Shaping a minibinder against a cupin domain protein

The target is a cupin domain protein from Lentisphaerota, possibly one domain of a longer chain: MLKKSTESRLEVRNNVRGGSGDAAFHHIWSKGTELNPNMRLCARIVLEPGCSIGYHIHEKEDEIYYILSGTAETGDNGEVRVLHPGDSTLTRSGEGHSILCKGPEKLEILAVIVAYS

The starting binder is a helical protein of 75 residues: GKEEELKKKLLKLNKKYGKKLPKAGEVAFNLYMKLTYHAPDALKFLASYDFKSNKEGKKFYKKAEKLVKKVLKLQ

Modelled complex:
Amino acid sequence: MLKKSTESRLEVRNNVRGGSGDAAFHHIWSKGTELNPNMRLCARIVLEPGCSIGYHIHEKEDEIYYILSGTAETGDNGEVRVLHPGDSTLTRSGEGHSILCKGPEKLEILAVIVAYS
Amino acid sequence: GKEEELKKKLLKLNKKYGKKLPKAGEVAFNLYMKLTYHAPDALKFLASYDFKSNKEGKKFYKKAEKLVKKVLKLQ
């Protein structure tokens, strides 16, 4: 199966997980119709400066963030770190994370969620 | 400084509650971020969660509220 970038499904969510502002989810592949049932998210997420996905703890799933462009501030298991393009995080069951666009450029990340079962 | 010291206590609450009361751990970190970026809604955000129906939740709420109020006085 193949999709062009112009065919991704846009979903804009506000205050995701107690974060600030909007997060634009460009779903590369949609769960429930295209993805394997254990793949719960495969999206390019765009955050404007100061926007964030708030700190949340995962249960029985892994989440990967991969930085495509811009500068991120992550809470990685409660530790504040700065990430640049090419950097990534893996958050596993019982672990928590957040991500914020530091700016001045918008933040673009690839996000993938895989459930354990 | 004093403001940074107080905000870092919210990070300590995040670690303290992360497993035994995950929602409190989440809120603690998000309060740290709201205060760091001067979001106007830190107290309202904290109040939007029900921590007062649980003994551990009450302890967390009292500590978090006190820290948020102290930081806001310094800003």

The site combines strand residues of the target, including H56, I57, E73, G75, E79, V80 and L100, with loop residues such as R17 to S20, G54, Y55 and G78. The binder meets it mainly through its second helix, flanked by the first and third. All structures and binding effects here are computed, not measured. Each round mutates the running best and is compared with it.

What happens with G25M and M33F, both in the binder's second helix? G25 just grazes target Y55, while M33 lightly touches target E73 and L100. The pair is predicted to bind far more weakly. No reliable bound structure emerges, so neither larger side chain can be singled out.

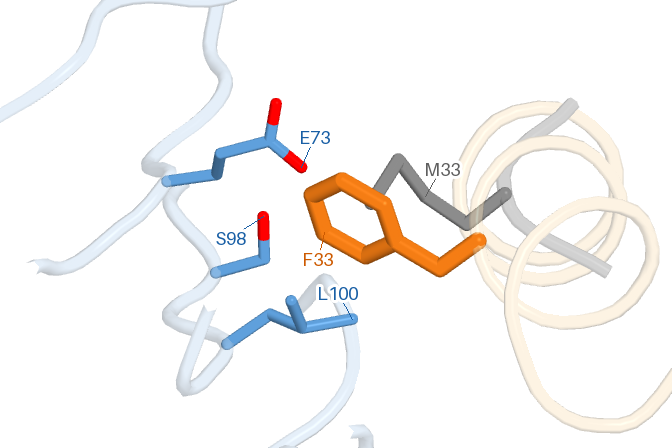
M33F near target E73, S98 and L100, with the old side chain in gray, the new one in orange and target residues in blue. Dashes in these pictures mark polar contacts in a single prediction; only those that persist from model to model count as bonds in the text.

How does G25M fare with H38N instead? H38 sits in the binder loop after the second helix and has no lasting target contact. This design comes out far behind in the prediction, again without a convincing placement. Suspicion falls on the shared G25M.

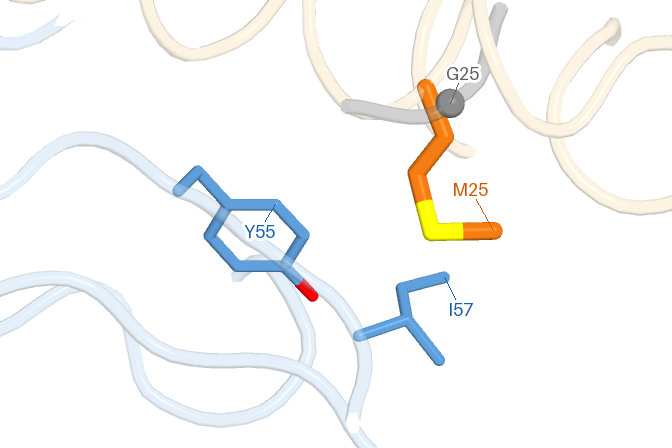
G25M beside target Y55 and I57.

What about T36K in the second helix and D41E in the third? Neither original residue holds a steady contact. The pair is expected to help and becomes the running best. K36 forms a salt bridge with target E73, and E41 hydrogen bonds to target S20. Binder M33 also settles against E73, while H38 meets S20 and bonds to the target's G50 backbone. Longer side chains plausibly reach partners the shorter ones miss, though either mutation could supply the gain.

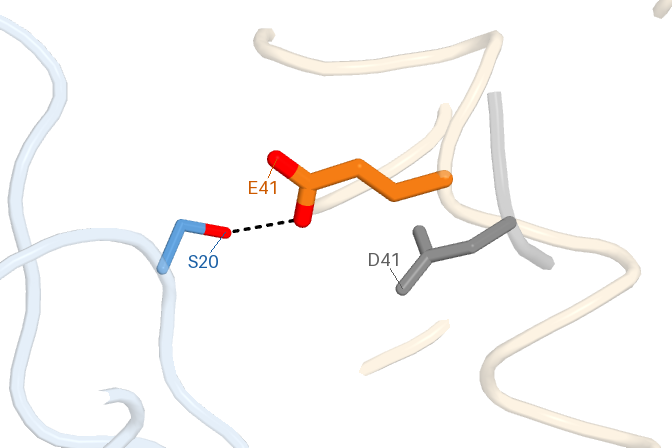
D41E beside target S20.

Do K44A and Y49N make a difference? Binder K44, in the third helix, has no regular partner, and Y49, in a loop, only brushes target G18. The variant comes out ahead in the prediction, and both mutations are kept. Neither new residue makes a steady contact, and binder M33 loses its packing on E73, so the contacts do not explain the gain.

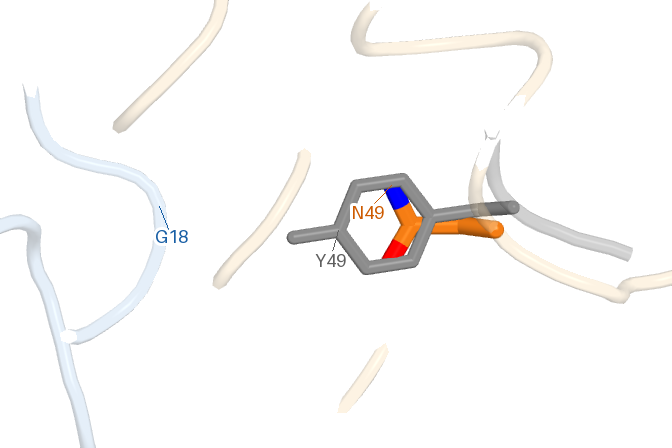
Y49N near target G18.

What does N14A do together with G25M? By now binder N14, in the first helix, only skims target Y55 and G78, and G25 has no steady contact. The combination is expected to hurt badly. A14 loses that light touch, while M25 lies against Y55 and binder M33 returns to E73. Added contact need not mean a better fit: methionine may disturb how the helix sits.

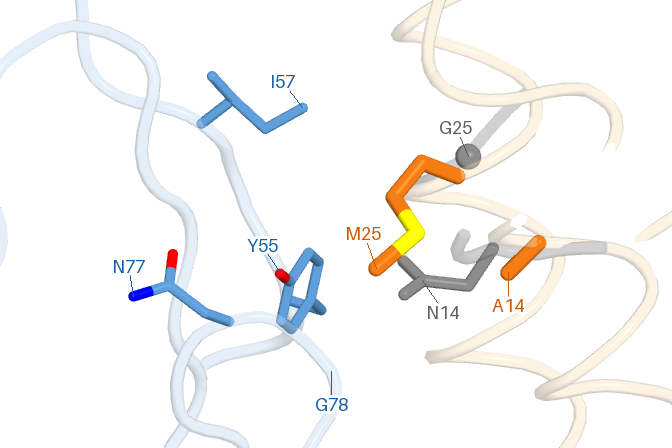
G25M and N14A with target Y55, I57, N77 and G78.

Can the second helix take E26Y and K34Y? E26 rests on target Y55, H56 and I57 and hydrogen bonds to the I57 backbone. K34 bonds to the backbone of target G18 and G19 and to S20. Predicted binding is much weaker, with no dependable bound structure. Rigid rings probably cannot reproduce the bonds of these flexible, charged side chains.

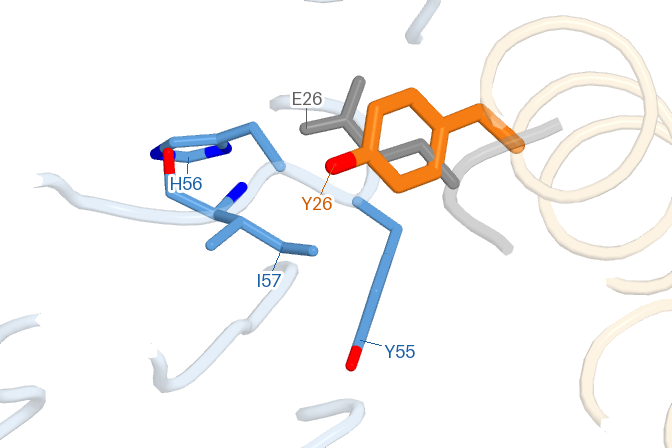
E26Y with target Y55, H56 and I57.

How do G25M and H38N behave on the current running best? G25 still lacks a partner, but H38 now lies against target S20 and G50 and bonds to the G50 backbone. The design falls far behind in the prediction. N38 keeps that bond and adds one to S20, while M25 meets target I57. Elsewhere, binder K15 loses its salt bridge with target E79, and binder N30 its bond to the R17 backbone. Since N38 preserves much of the histidine's role, methionine looks the likelier cause.

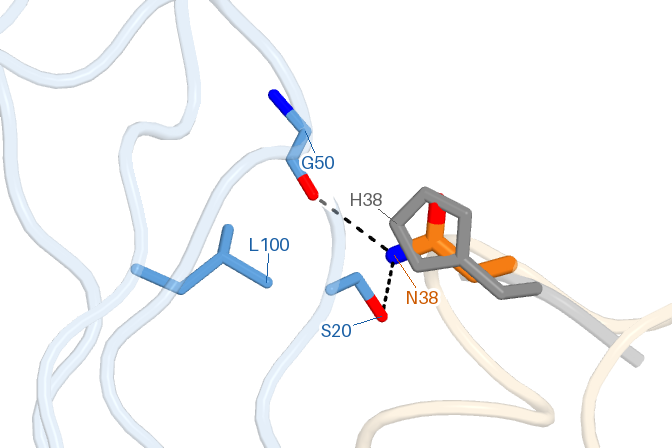
H38N with target S20, G50 and L100.

What follows from F29E and F45L? Binder F29, in the second helix, covers target Y55, G75, G78 and V80, and F45, in the third, rests on G18. A large loss in binding is predicted. E29 keeps Y55 and bonds to the target's N77 backbone but leaves the rest of the patch, and L45 hardly reaches G18. Binder L11 gains packing on G78, while the K15 salt bridge disappears. A charge probably suits this largely nonpolar patch poorly, although F45L may contribute.

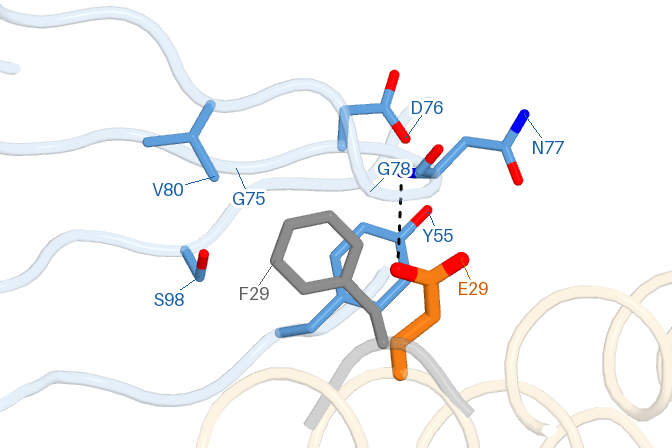
F29E with target Y55, G75, N77, G78 and V80.

And Y32F with K34A? Binder Y32, in the second helix, lightly touches target V80, while K34 bonds to the G18 to S20 loop. These mutations are expected to hurt a great deal. F32 brushes V80 as before, but A34 loses the loop, and packing by binder M33, Y37 and H38 recedes. Alanine has no side-chain hydrogen bond donor, making K34A the more plausible explanation.

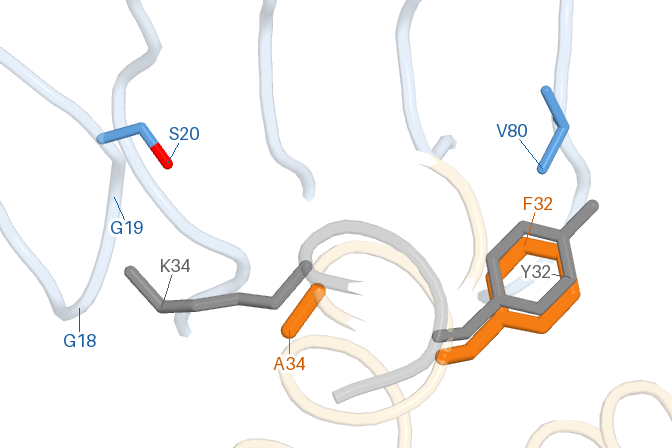
K34A and Y32F with target G18, G19, S20 and V80.

Where do L11V and F29L lead? Binder L11, in the first helix, grazes target G78, next to the patch that F29 covers. The variant is predicted to bind much more weakly and cannot be placed with confidence. These shorter, branched side chains may fit the surface poorly, but there is no reliable structure to check.

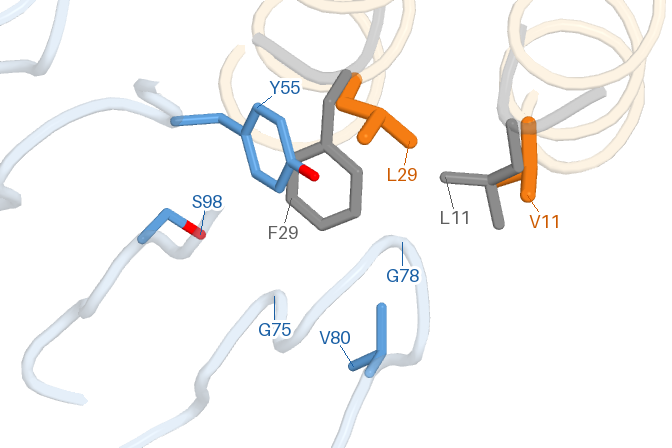
F29L and L11V with target Y55, G75, G78, V80 and S98.

What is the effect of K34R and E41S? Both original binder residues bond to target S20, and K34 also holds the G18 and G19 backbone. The prediction puts this pair far behind. R34 retains only the G19 bond, and S41 has no steady contact. Serine is probably too short, and arginine's broad, flat tip seems to match the loop less well than lysine's compact amine.

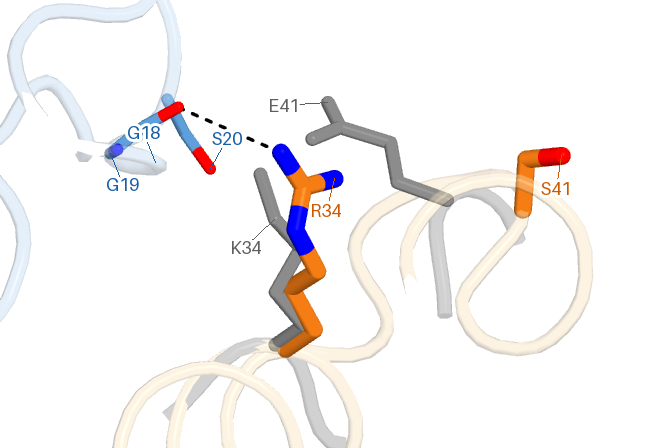
K34R and E41S with target G18, G19 and S20.

How about P22K and N30S in the second helix? P22 just touches target I57. N30 lies against target G54 and Y55 and bonds to the backbone of R17 and Y55. The pair is expected to hurt. K22 packs against I57, bonds to its backbone and forms a salt bridge with target E59, but S30 only skims G54 and Y55. Losing the asparagine's bonds may outweigh those additions.

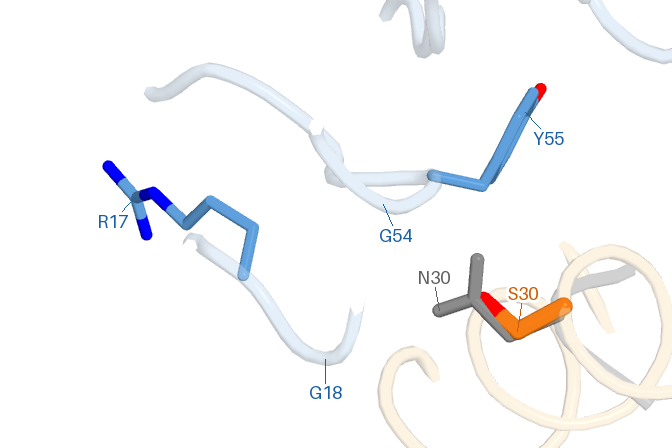
N30S with target R17, G18, G54 and Y55.

What do K8N, G25M and F29M do together? Binder K8, in the first helix, and G25 have no steady partners, while F29 spans target Y55, G75, G78 and V80. Much weaker binding is predicted. N8 makes no lasting contact, M25 presses on Y55 and I57, and M29 keeps only Y55 and G78. Binder N30 also loses its R17 bond. Given its history, G25M is the leading suspect.

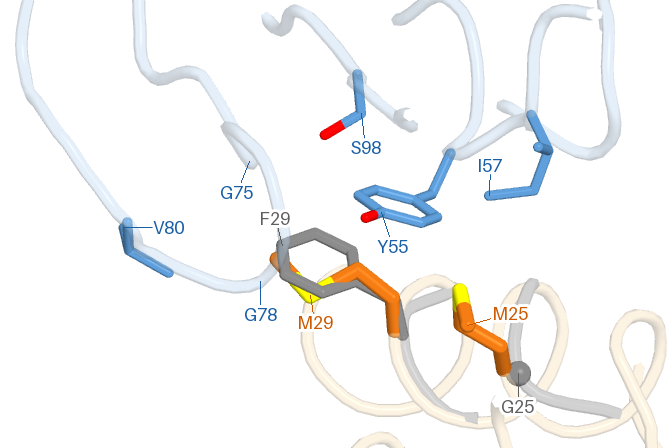
F29M and G25M with target Y55, I57, G75, G78 and V80.

Do E26D and E41Q change the picture? Binder E26 holds the target's Y55 to I57 stretch, and E41 bonds to S20. The design comes out far behind in the prediction, with no trustworthy placement. Aspartate may be too short to reach the I57 backbone, and glutamine gives up the charge at 41. Either could matter.

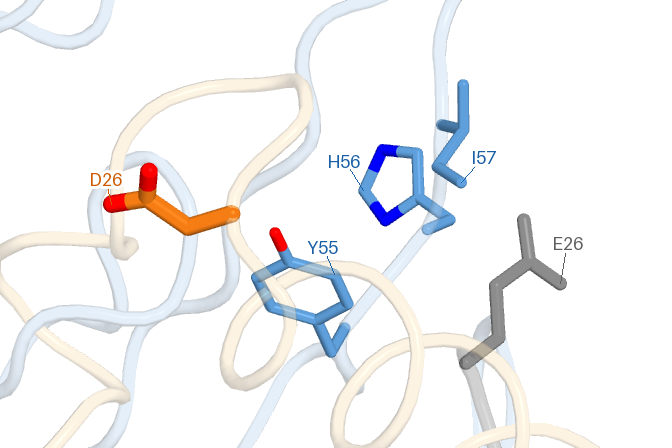
E26D, laid onto the earlier design's pose, with target Y55, H56 and I57.

What happens when F29M, M33F and H38N are combined? Binder F29 covers target Y55, G75, G78 and V80, M33 rests on L100, and H38 engages S20 and G50. This variant is predicted to bind more tightly and becomes the running best. M29 keeps Y55 and G78, while F33 spreads over E73, G75, V80 and L100. N38 bonds to S20 and the G50 backbone. Binder L11 gains packing on target V80 and binder Y37 on K102, though N30 loses its R17 bond.

The ring at 33 appears to take over surface vacated at 29, but no mutation can claim the gain alone. Each of the three has also appeared in a losing design with G25M, which strengthens the case against methionine at 25.

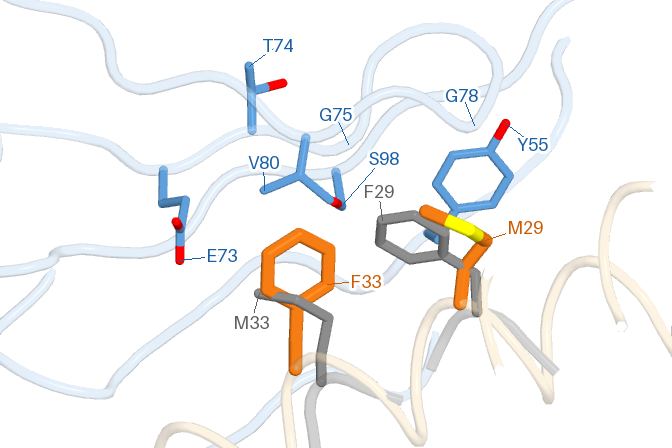
F29M and M33F with target Y55, E73, G75, G78 and V80.

How does this design respond to F33L and K34R? Binder F33 covers the patch from target E73 to L100, and K34 bonds to the G18 to S20 loop. The pair is expected to hurt severely, and no reliable complex emerges. Leucine probably covers less than the ring, and arginine may again suit the loop poorly.

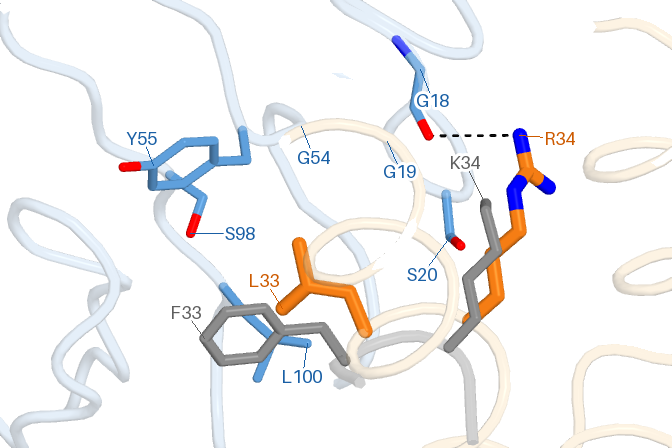
F33L and K34R with target G18, G19, S20, Y55 and L100.

What comes of L11Q and E41L? Binder L11 now rests on target V80, and E41 bonds to S20. Predicted binding drops sharply. Q11 trades V80 for a bond to the G78 backbone, and L41 has no steady contact. Binder N38 also lets go of S20, and Y37 of K102. Each swap seems to mismatch its partner, putting a polar group by a valine and a nonpolar one by a serine.

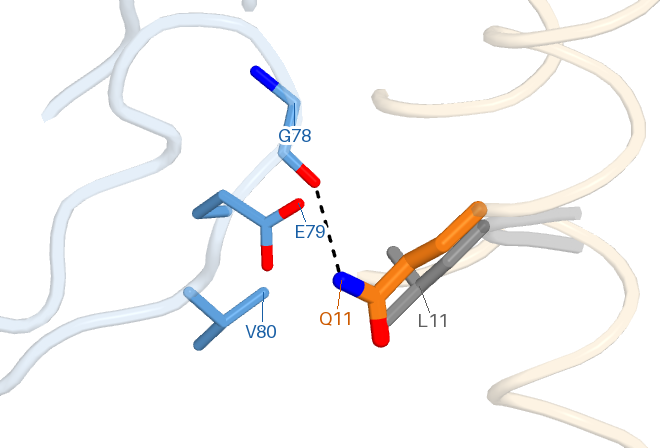
L11Q with target G78, E79 and V80.

And what of K15R with F33P? Binder K15, in the first helix, pairs with target E79, while F33 covers E73, G75, V80 and L100. The variant lands far behind in the prediction. R15 loses the salt bridge, P33 only grazes E73 and L100, and binder E26 stops packing on I57. Proline removes the aromatic surface and probably distorts the helix, though K15R may add to the loss.

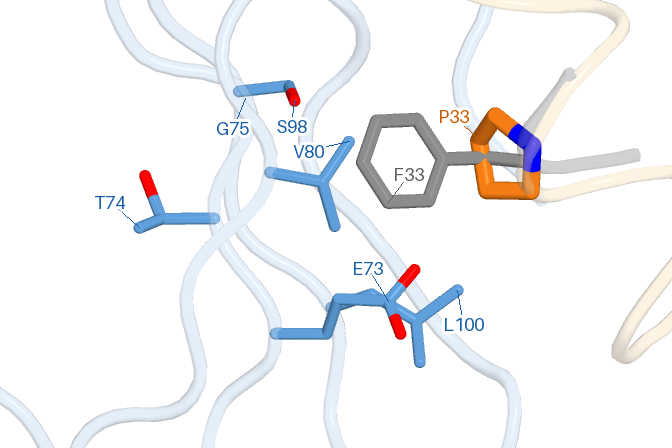
F33P with target E73, G75, V80 and L100.

The best design overall carries F29M, M33F, T36K, H38N, D41E, K44A and Y49N. It has a confidently modelled interface and is predicted to bind far more tightly than the start: GKEEELKKKLLKLNKKYGKKLPKAGEVAMNLYFKLKYNAPEALAFLASNDFKSNKEGKKFYKKAEKLVKKVLKLQ

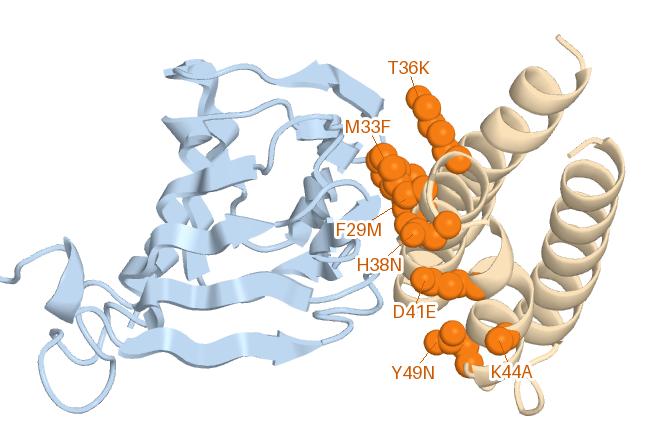
The final complex, with the target in pale blue, the binder in pale orange and side chains that differ from the start as orange spheres.

For this target, the predictions favor a second helix with a nonpolar center and polar anchors around it. At the center, binder M29 meets target Y55 and G78, and the F33 ring covers E73, G75, V80 and L100. Binder L11 and Y32 add packing on V80, Y37 on L100 and K102, and F45 on G18.

The anchors appear to need the right length as well as the right chemistry. On the binder, the predictions favor glutamate at 26 for the target's I57 backbone, asparagine at 30 for the Y55 backbone, and lysine at 34 for the G18 to S20 loop. Binder N38 and E41 also bond to S20, K36 and Y37 engage target E73, and K15 pairs with E79.

The predictions argue against methionine in place of binder G25, a charge or leucine at 29, leucine or proline at 33, and the tested replacements for L11, K15, E26, N30, K34, E41 and F45, even conservative ones. Because mutations always come in groups here, these preferences are inferences, best supported where the same position recurs with different partners.